Q: What chemical problem does this site on the ribonuclease VapC pose?

A: It is a mostly helical surface where acidic side chains lie beside small hydrophobic patches. A binder must cover the nonpolar parts without leaving buried carboxylates short of partners. All the structures and binding effects here come from computation, not measurement.

Q: The target sequence is: MRAADVFLDTNVVLYLLSADARKADVAETLIQRGGTVSVQVLNEAAAVARRKLQMPLAEIREWLAAVRACCAVVPLTVAEHDEALRLCERYALAFYDALIVAAALAAGAQVLYTEDLQPGLVIDGRLQVVNPFAVDN

The starting nanobody is: EVQLVESGGGLVQPGGSLRLSCAASGFVFVLYRMSWVRQAPGKGLEWVSYISLSGATINYADSVKGRFTISRDNSKNTLYLQMNSLRAEDTASYYCARHGRDGDALDVWGQGTLVTVSS

Computed backbone of the complex, before any changes:
């Protein structure tokens, strides 16, 4: 499985800043493998870091630039917006979760790493949702 | 395995220069703030310099300001310390150290490289 086959959700990026060493180490391993994120993942990470973590914008800029150096970044288009609406209806996803899934599908990913969606969910028979932080394995 | 390996130390006359290198491996170097710390013989640890992820923020101890320059090359996973106008009081083991994610604590250290400034 190539690194281009892996898509990372916002919570993976945010765990890079976590005091929870186990989850932070998992997140760093995923980033090191060179997965893909969407611009929306970067936007959500910036918003959370600013509002909930009170990070200065200069630090957010440096941090997300470092993430972008490690990961491929894909844009969003009207196609991903339309796909997100379909996914909301089909899988009862919250819209911004559906948008991340739509971006992963458009990138041709086989795996989406996230803590928030139901682990083991397979979207359209081709995108597997995996919780890399689960401890029960 | 997380490792920091320093090199470039040696014997130099007062007024001379040395360039220290620190090769990082086993972690994603660009995600970590880095420092140089030194220890003179028989003395405690003295922080020398700090550099942020991209190098946008750099700080020096007053004792080295204007003489030492910290830099990093994130594409080579390498931290540098250019030391100019060396003095006898700069004699120390120099350690490359990584800051932890959650604060200012240094969580990974190299083995150190010895710098001796002597006539």
């Amino acid at each position: 499985m190539r690194a281009a086959d892996v898509f990372l959700d916002t919570n993976v990026v945010l765990y890079l800043l976590s005091a929870d060493a186990r989850k932070a180490d998992v997140a760093e391993t995923l980033i090191q493998r060179g997965g893909t994120v969407s611009v929306q993942v970067l936007n959500e990470a910036a918003a959370v870091a600013r509002r909930k973590l009170q990070m200065p914008l200069a630090e957010i800029r440096e941090w997300l630039a470092a993430v972008r150096a490690c990961c491929a970044v894909v844009p969003l288009t009207v196609a991903e917006h339309d796909e997100a609406l379909r996914l909301c209806e089909r899988y009862a996803l919250a819209f911004y979760d559906a948008l991340i899934v739509a971006a992963a599908l458009a990138a041709g990913a086989q795996v989406l790493y996230t803590e928030d969606l139901q682990p083991g969910l397979v979207i359209d028979g081709r995108l597997q949702v995996v919780n890399p932080f689960a401890v029960d394995n | 395995e997380v490792q920091l390996v320093e090199s470039g130390g040696g014997l130099v006359q007062p007024g001379g220069s040395l360039r220290l290198s620190c090769a990082a491996s086993g972690f994603v170097f660009v995600l970590y703030r880095m420092s140089w710390v030194r220890q003179a013989p028989g003395k405690g640890l003295e922080w020398v310099s700090y550099i942020s992820l991209s190098g946008a923020t750099i700080n020096y101890a007053d004792s080295v300001k204007g003489r030492f320059t910290i830099s990093r090359d994130n594409s080579k996973n390498t931290l540098y310390l250019q030391m100019n106008s060396l003095r006898a009081e700069d004699t120390a083991s120099y350690y490359c150290a990584r800051h932890g994610r959650d604060g200012d604590a240094l969580d990974v250290w190299g083995q150190g490289t010895l710098v001796t400034v002597s006539s």

Numbering runs sequentially along each chain. What does the nanobody mutant V28G+L53Q do?

A: V28 in CDR1 rests against target E28 and Q32, and L53 in CDR2 against target E62; their backbones hydrogen-bond to E28 and E62, respectively. The mutant ranks far lower than the start. No reliable pose emerges, and either mutation could be responsible.

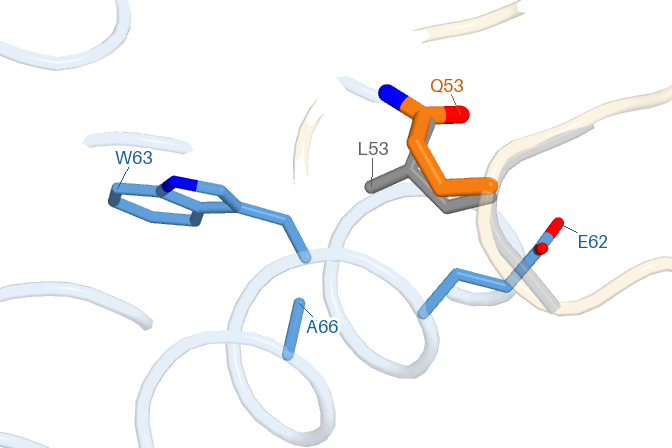
L53Q laid onto the earlier pose near target E62, W63 and A66, with the old side chain gray, the new one orange and target residues blue. The close-ups each come from a single predicted structure, whose polar contacts are dashed; some don't hold up in repeat predictions, and the text doesn't count them.

Q: What about F27M+S52P?

A: F27 in CDR1 grazes target E28 and Q32, while S52 in CDR2 hydrogen-bonds to target E62. The predicted effect is strongly negative, with no dependable placement. Proline removes the hydroxyl and may distort the loop.

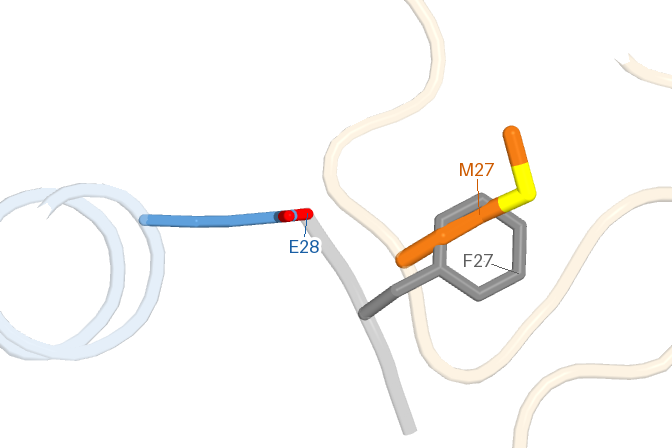
F27M beside target E28.

Q: And F27M+V28G+S54A?

A: Besides the two CDR1 residues, this replaces S54, which bonds to target E62 through both backbone and hydroxyl. It underperforms badly in silico, and its pose is uncertain. V28G recurs, making lost valine packing a suspect.

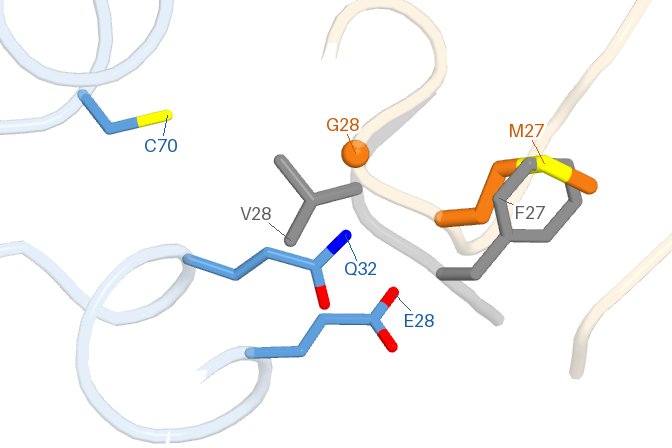
V28G and F27M near target E28, Q32 and C70.

Q: How does S52W+G55L fare?

A: S52 has its bond to target E62, which G55 only brushes. Predicted binding is greatly reduced, and no convincing complex forms. Two bulky additions may crowd CDR2.

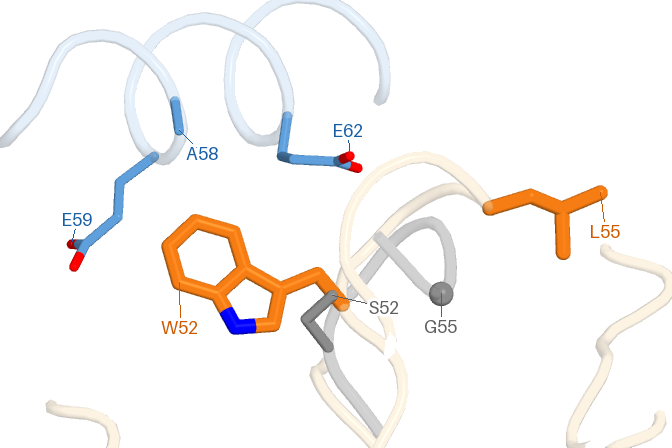
S52W and G55L near target A58, E59 and E62.

Q: What happens with V30I+S52L+S54A?

A: V30 in CDR1 sits against target A66, and both serines bond to target E62. Predicted binding is essentially unchanged, so the start remains the best design so far. I30 still meets A66, L52 lies against target E59 and E62, and A54 keeps the backbone bond. Binder R33 gains a salt bridge to E59, and binder L31 reaches target L16 and E28. These gains may offset the lost hydroxyls.

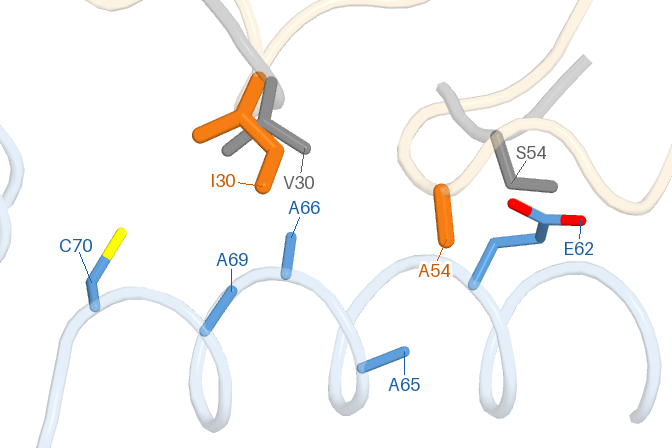
S54A and V30I near target E62, A65, A66, A69 and C70.

Q: What does L53Q+S54A+D102N do?

A: L53 and S54 both engage target E62, while D102 in CDR3 scarcely reaches target A19. This mutant ranks higher and becomes the best design so far, carrying all three mutations forward. Q53 and A54 keep their backbone bonds, Q53 adds packing on target A66, and N102 hydrogen-bonds to the backbone of target L17. Binder L31 also settles against target E28 and A66. Shedding a negative charge plausibly suits this acidic surface, though no mutation is isolated.

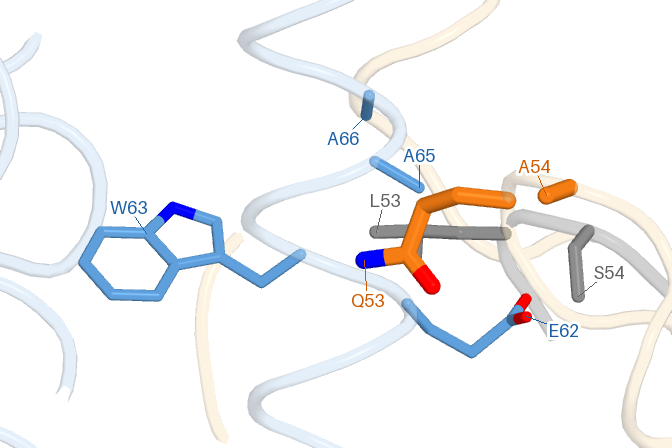
L53Q and S54A near target E62, W63, A65 and A66.

Q: On that background, what about Y32N+Q53R+A54Y?

A: Y32 in CDR1 packs against target E28 and hydrogen-bonds to it; Q53 and A54 hold target E62 through their backbones. The mutant is far inferior by the score and has no trustworthy pose. Asparagine may be too short to replace tyrosine, or CDR2 may be overfilled.

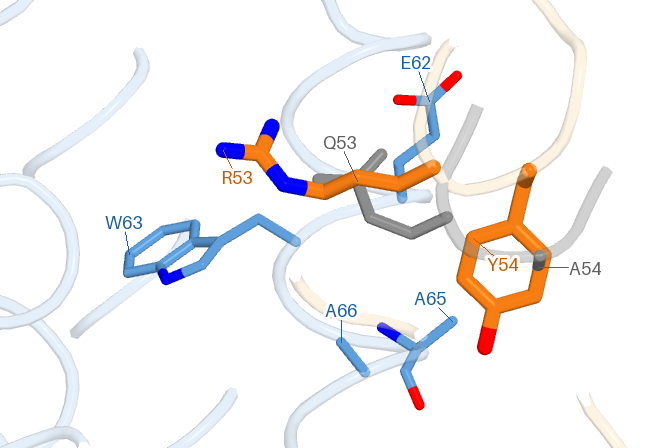
A54Y and Q53R near target E62, W63, A65 and A66.

Q: And Y32H+A54E+N102M?

A: The original residues bond to target E28, E62 and L17, respectively. The mutant ranks about level and is not kept. H32 preserves both bonding and packing at E28, suggesting that another polar ring can serve. E54 retains the backbone bond and touches target A65, M102 lies against target L17 and M55, and binder R101 gains a bond to the backbone of target L16.

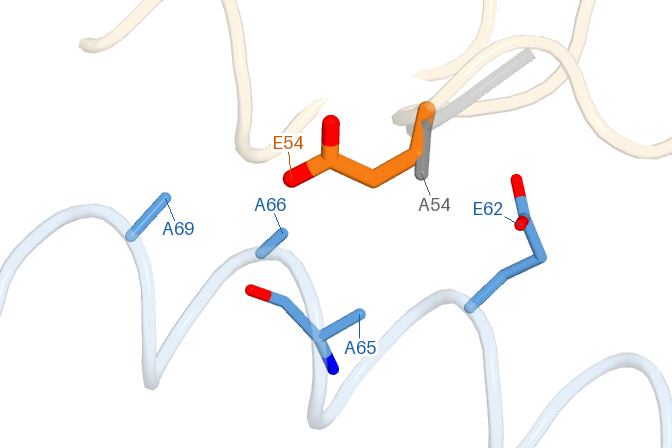
A54E near target E62, A65, A66 and A69.

Q: How does V28G+V30I compare?

A: These valines cover target E28 and Q32, and target A66, respectively. Predicted binding is reduced. G28 makes backbone bonds to E28 and Q32 but loses the packing, while I30 only skims target A66, A69 and C70. Every V28G mutant has fallen behind, so the valine probably helps seat CDR1.

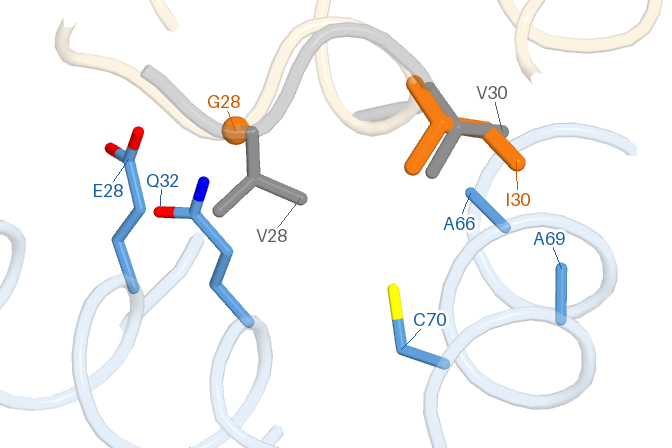
V28G and V30I near target E28, Q32, A66, A69 and C70.

Q: What about V30L+G55Y+R101Y?

A: V30 contacts target A66, and the G55 backbone now bonds to target E62. R101 in CDR3 lies on target A24 and forms salt bridges with D25 and E28. The mutant ranks much lower, without a credible pose. Tyrosine cannot replace arginine's charge, although bulk at 55 or the leucine could also contribute.

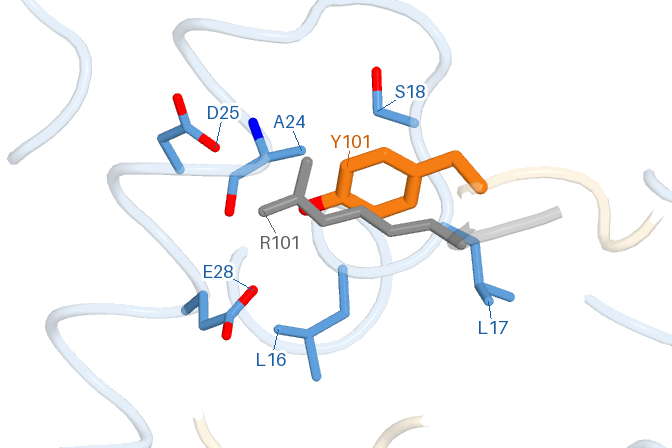
R101Y laid onto the earlier pose near target L16, L17, S18, A24, D25 and E28.

Q: What is predicted for Y32G+A56F+N102G?

A: Y32 bonds to target E28, A56 in CDR2 touches target E62, and N102 bonds to target L17. The predicted effect is heavily negative. F56 packs against target R61 and E62 and makes a backbone bond to E62, but neither glycine keeps a stable contact, and binder L31 leaves E28. The CDR2 gain apparently cannot repay those losses.

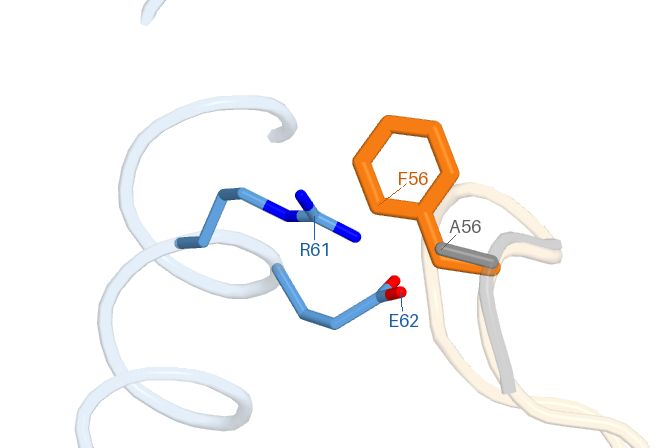
A56F beside target R61 and E62.

Q: And V30P+Y32I?

A: V30 meets target A66, and Y32 meets target E28. In silico, the mutant underperforms by a wide margin, leaving its placement unresolved. Isoleucine's side chain cannot hydrogen-bond, and proline may reshape CDR1.

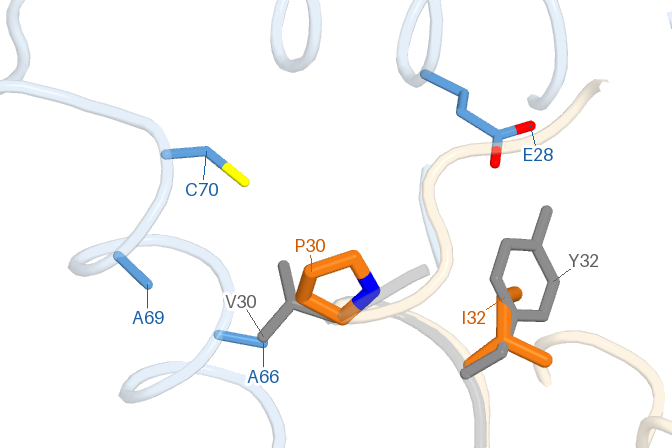
V30P and Y32I near target E28, A66, A69 and C70.

Q: How does Y32N+Q53M+G55D do?

A: Y32 bonds to target E28, Q53 spans target E62 and A66, and G55 offers E62 its backbone. Predicted binding drops sharply, and no pose is well supported. The ring at 32 is gone again, and aspartate beside E62 could add repulsion.

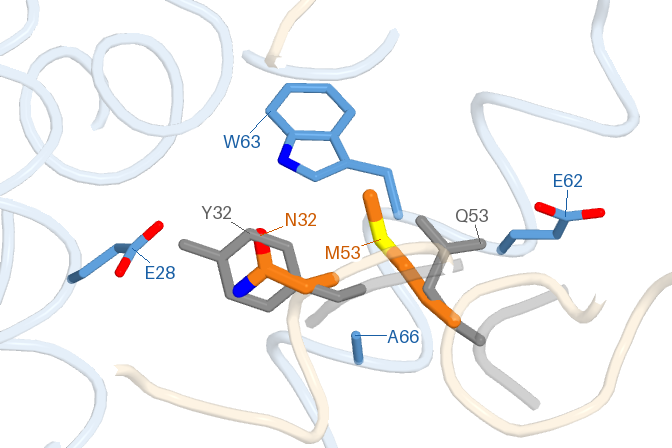
Q53M and Y32N near target E28, E62, W63 and A66.

Q: What about V28I+Y32V+R101I?

A: All three original residues converge on target E28, with R101 also pairing with target D25. This mutant is greatly inferior by the score, with no reliable docking. Aliphatic side chains would deprive those carboxylates of polar partners, a likely cost.

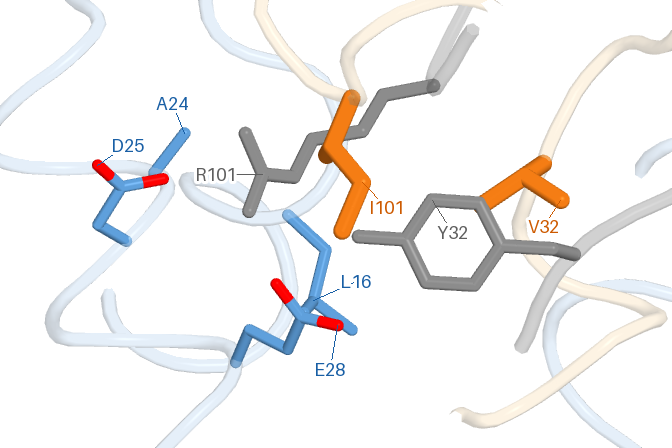
R101I and Y32V near target L16, A24, D25 and E28.

Q: What happens with F27M+S52L?

A: F27 lightly touches target E28, while S52 bonds to and rests against target E62. The predicted effect is positive, so both mutations join the best design so far. M27 stays marginal, whereas L52 packs against target E59 and E62, presumably along their nonpolar stems. Binder R33 gains a salt bridge to E59, A56 a backbone bond to E62, and L31 contact with target I31, although N102 loses its bond to target L17. The salt bridge also accompanied S52L earlier, hinting that leucine helps position it, but neither mutation is tested alone.

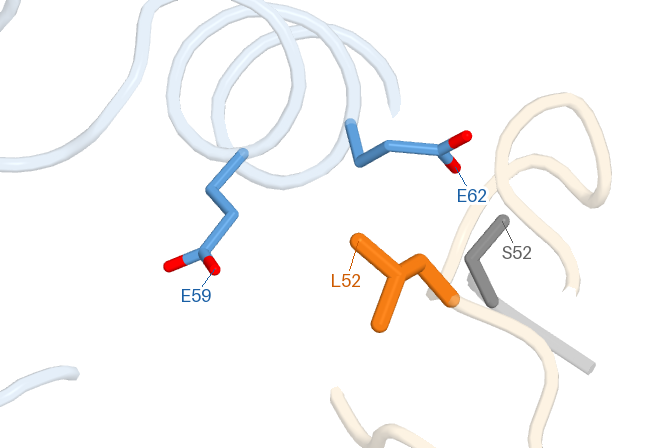
S52L beside target E59 and E62.

Q: From there, what does Y32L+R33K do?

A: Y32 bonds to target E28, and R33 in CDR1 pairs with target E59. The mutant ranks lower. Neither replacement holds a lasting contact, and binder V28 loses its backbone bond to E28. Lysine keeps the charge but may lack arginine's reach and bonding geometry; losing tyrosine could equally explain the decline.

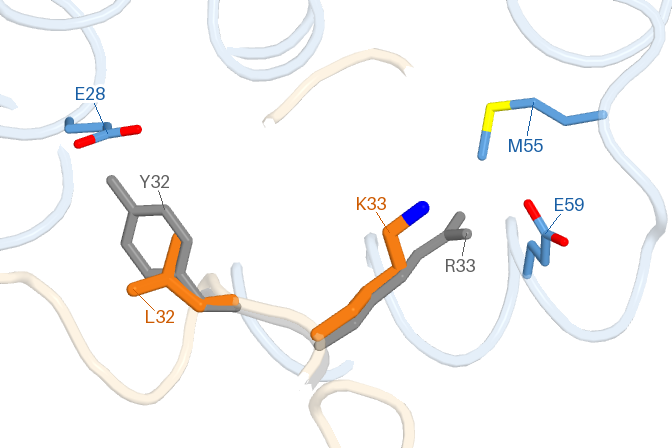
R33K and Y32L near target E28, M55 and E59.

Q: And L31F+G55H?

A: L31 in CDR1 nestles among target L16, E28, I31 and A66, and the G55 backbone bonds to target E62. Predicted binding is much reduced. F31 keeps those contacts and adds target C70, and H55 keeps the bond. However, binder V28 loses its backbone bond to E28, and binder D104 comes close to the like-charged target E59. The added bulk may shift the binder unfavorably.

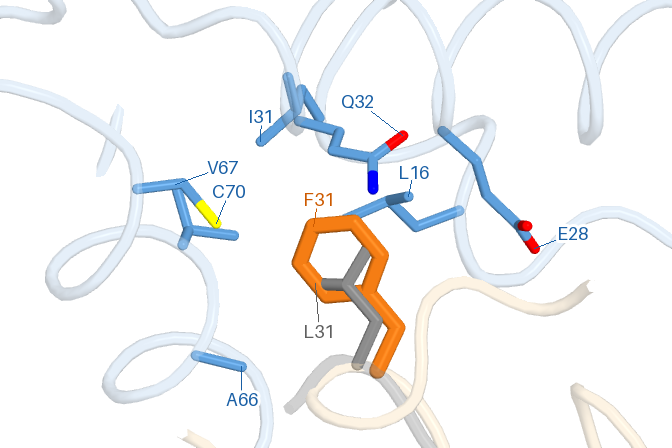
L31F among target L16, E28, I31, Q32, A66, V67 and C70.

Q: Which design is best overall?

A: The one carrying F27M+S52L+L53Q+S54A+D102N. It ranks far higher than the start, with moderate confidence in its predicted interface.

Its sequence is: EVQLVESGGGLVQPGGSLRLSCAASGMVFVLYRMSWVRQAPGKGLEWVSYILQAGATINYADSVKGRFTISRDNSKNTLYLQMNSLRAEDTASYYCARHGRNGDALDVWGQGTLVTVSS

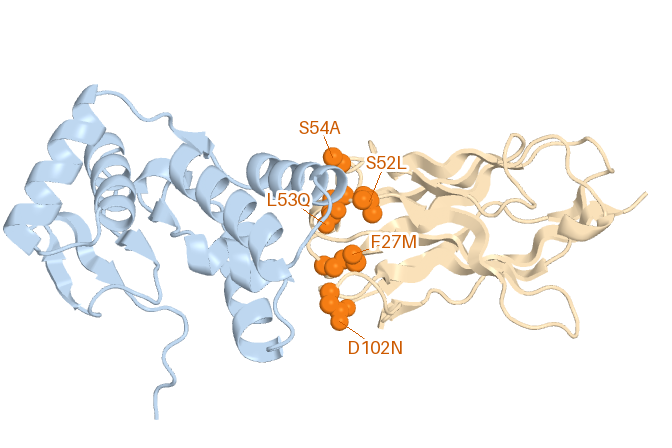
The whole final complex, with the target pale blue, the binder pale orange and side chains that differ from the start as orange spheres.

Q: What does this target want from a binder?

A: The predictions favor polar partners for its carboxylates, supported by modest hydrophobic packing. Around target D25 and E28, that means arginine at binder 101, a hydrogen-bonding ring at 32 (tyrosine or histidine), and valine at 28. Binder V30 and L31 cover target A66, with L31 extending to target L16 and I31.

At target E59, they favor arginine at binder 33 with leucine at 52. Target E62 is cradled by backbone bonds from binder 53 through 57 and by the T57 hydroxyl, so serines at 52 and 54 appear dispensable. Glutamine fits at 53, and neutral residues are accommodated at 102.

They disfavor glycine at binder 28, losing the polar ring at 32 or the charge at 101, replacing G55, proline at 30 or 52, and large rings at 31 or 52. Because mutations always came in groups, each preference remains an inference.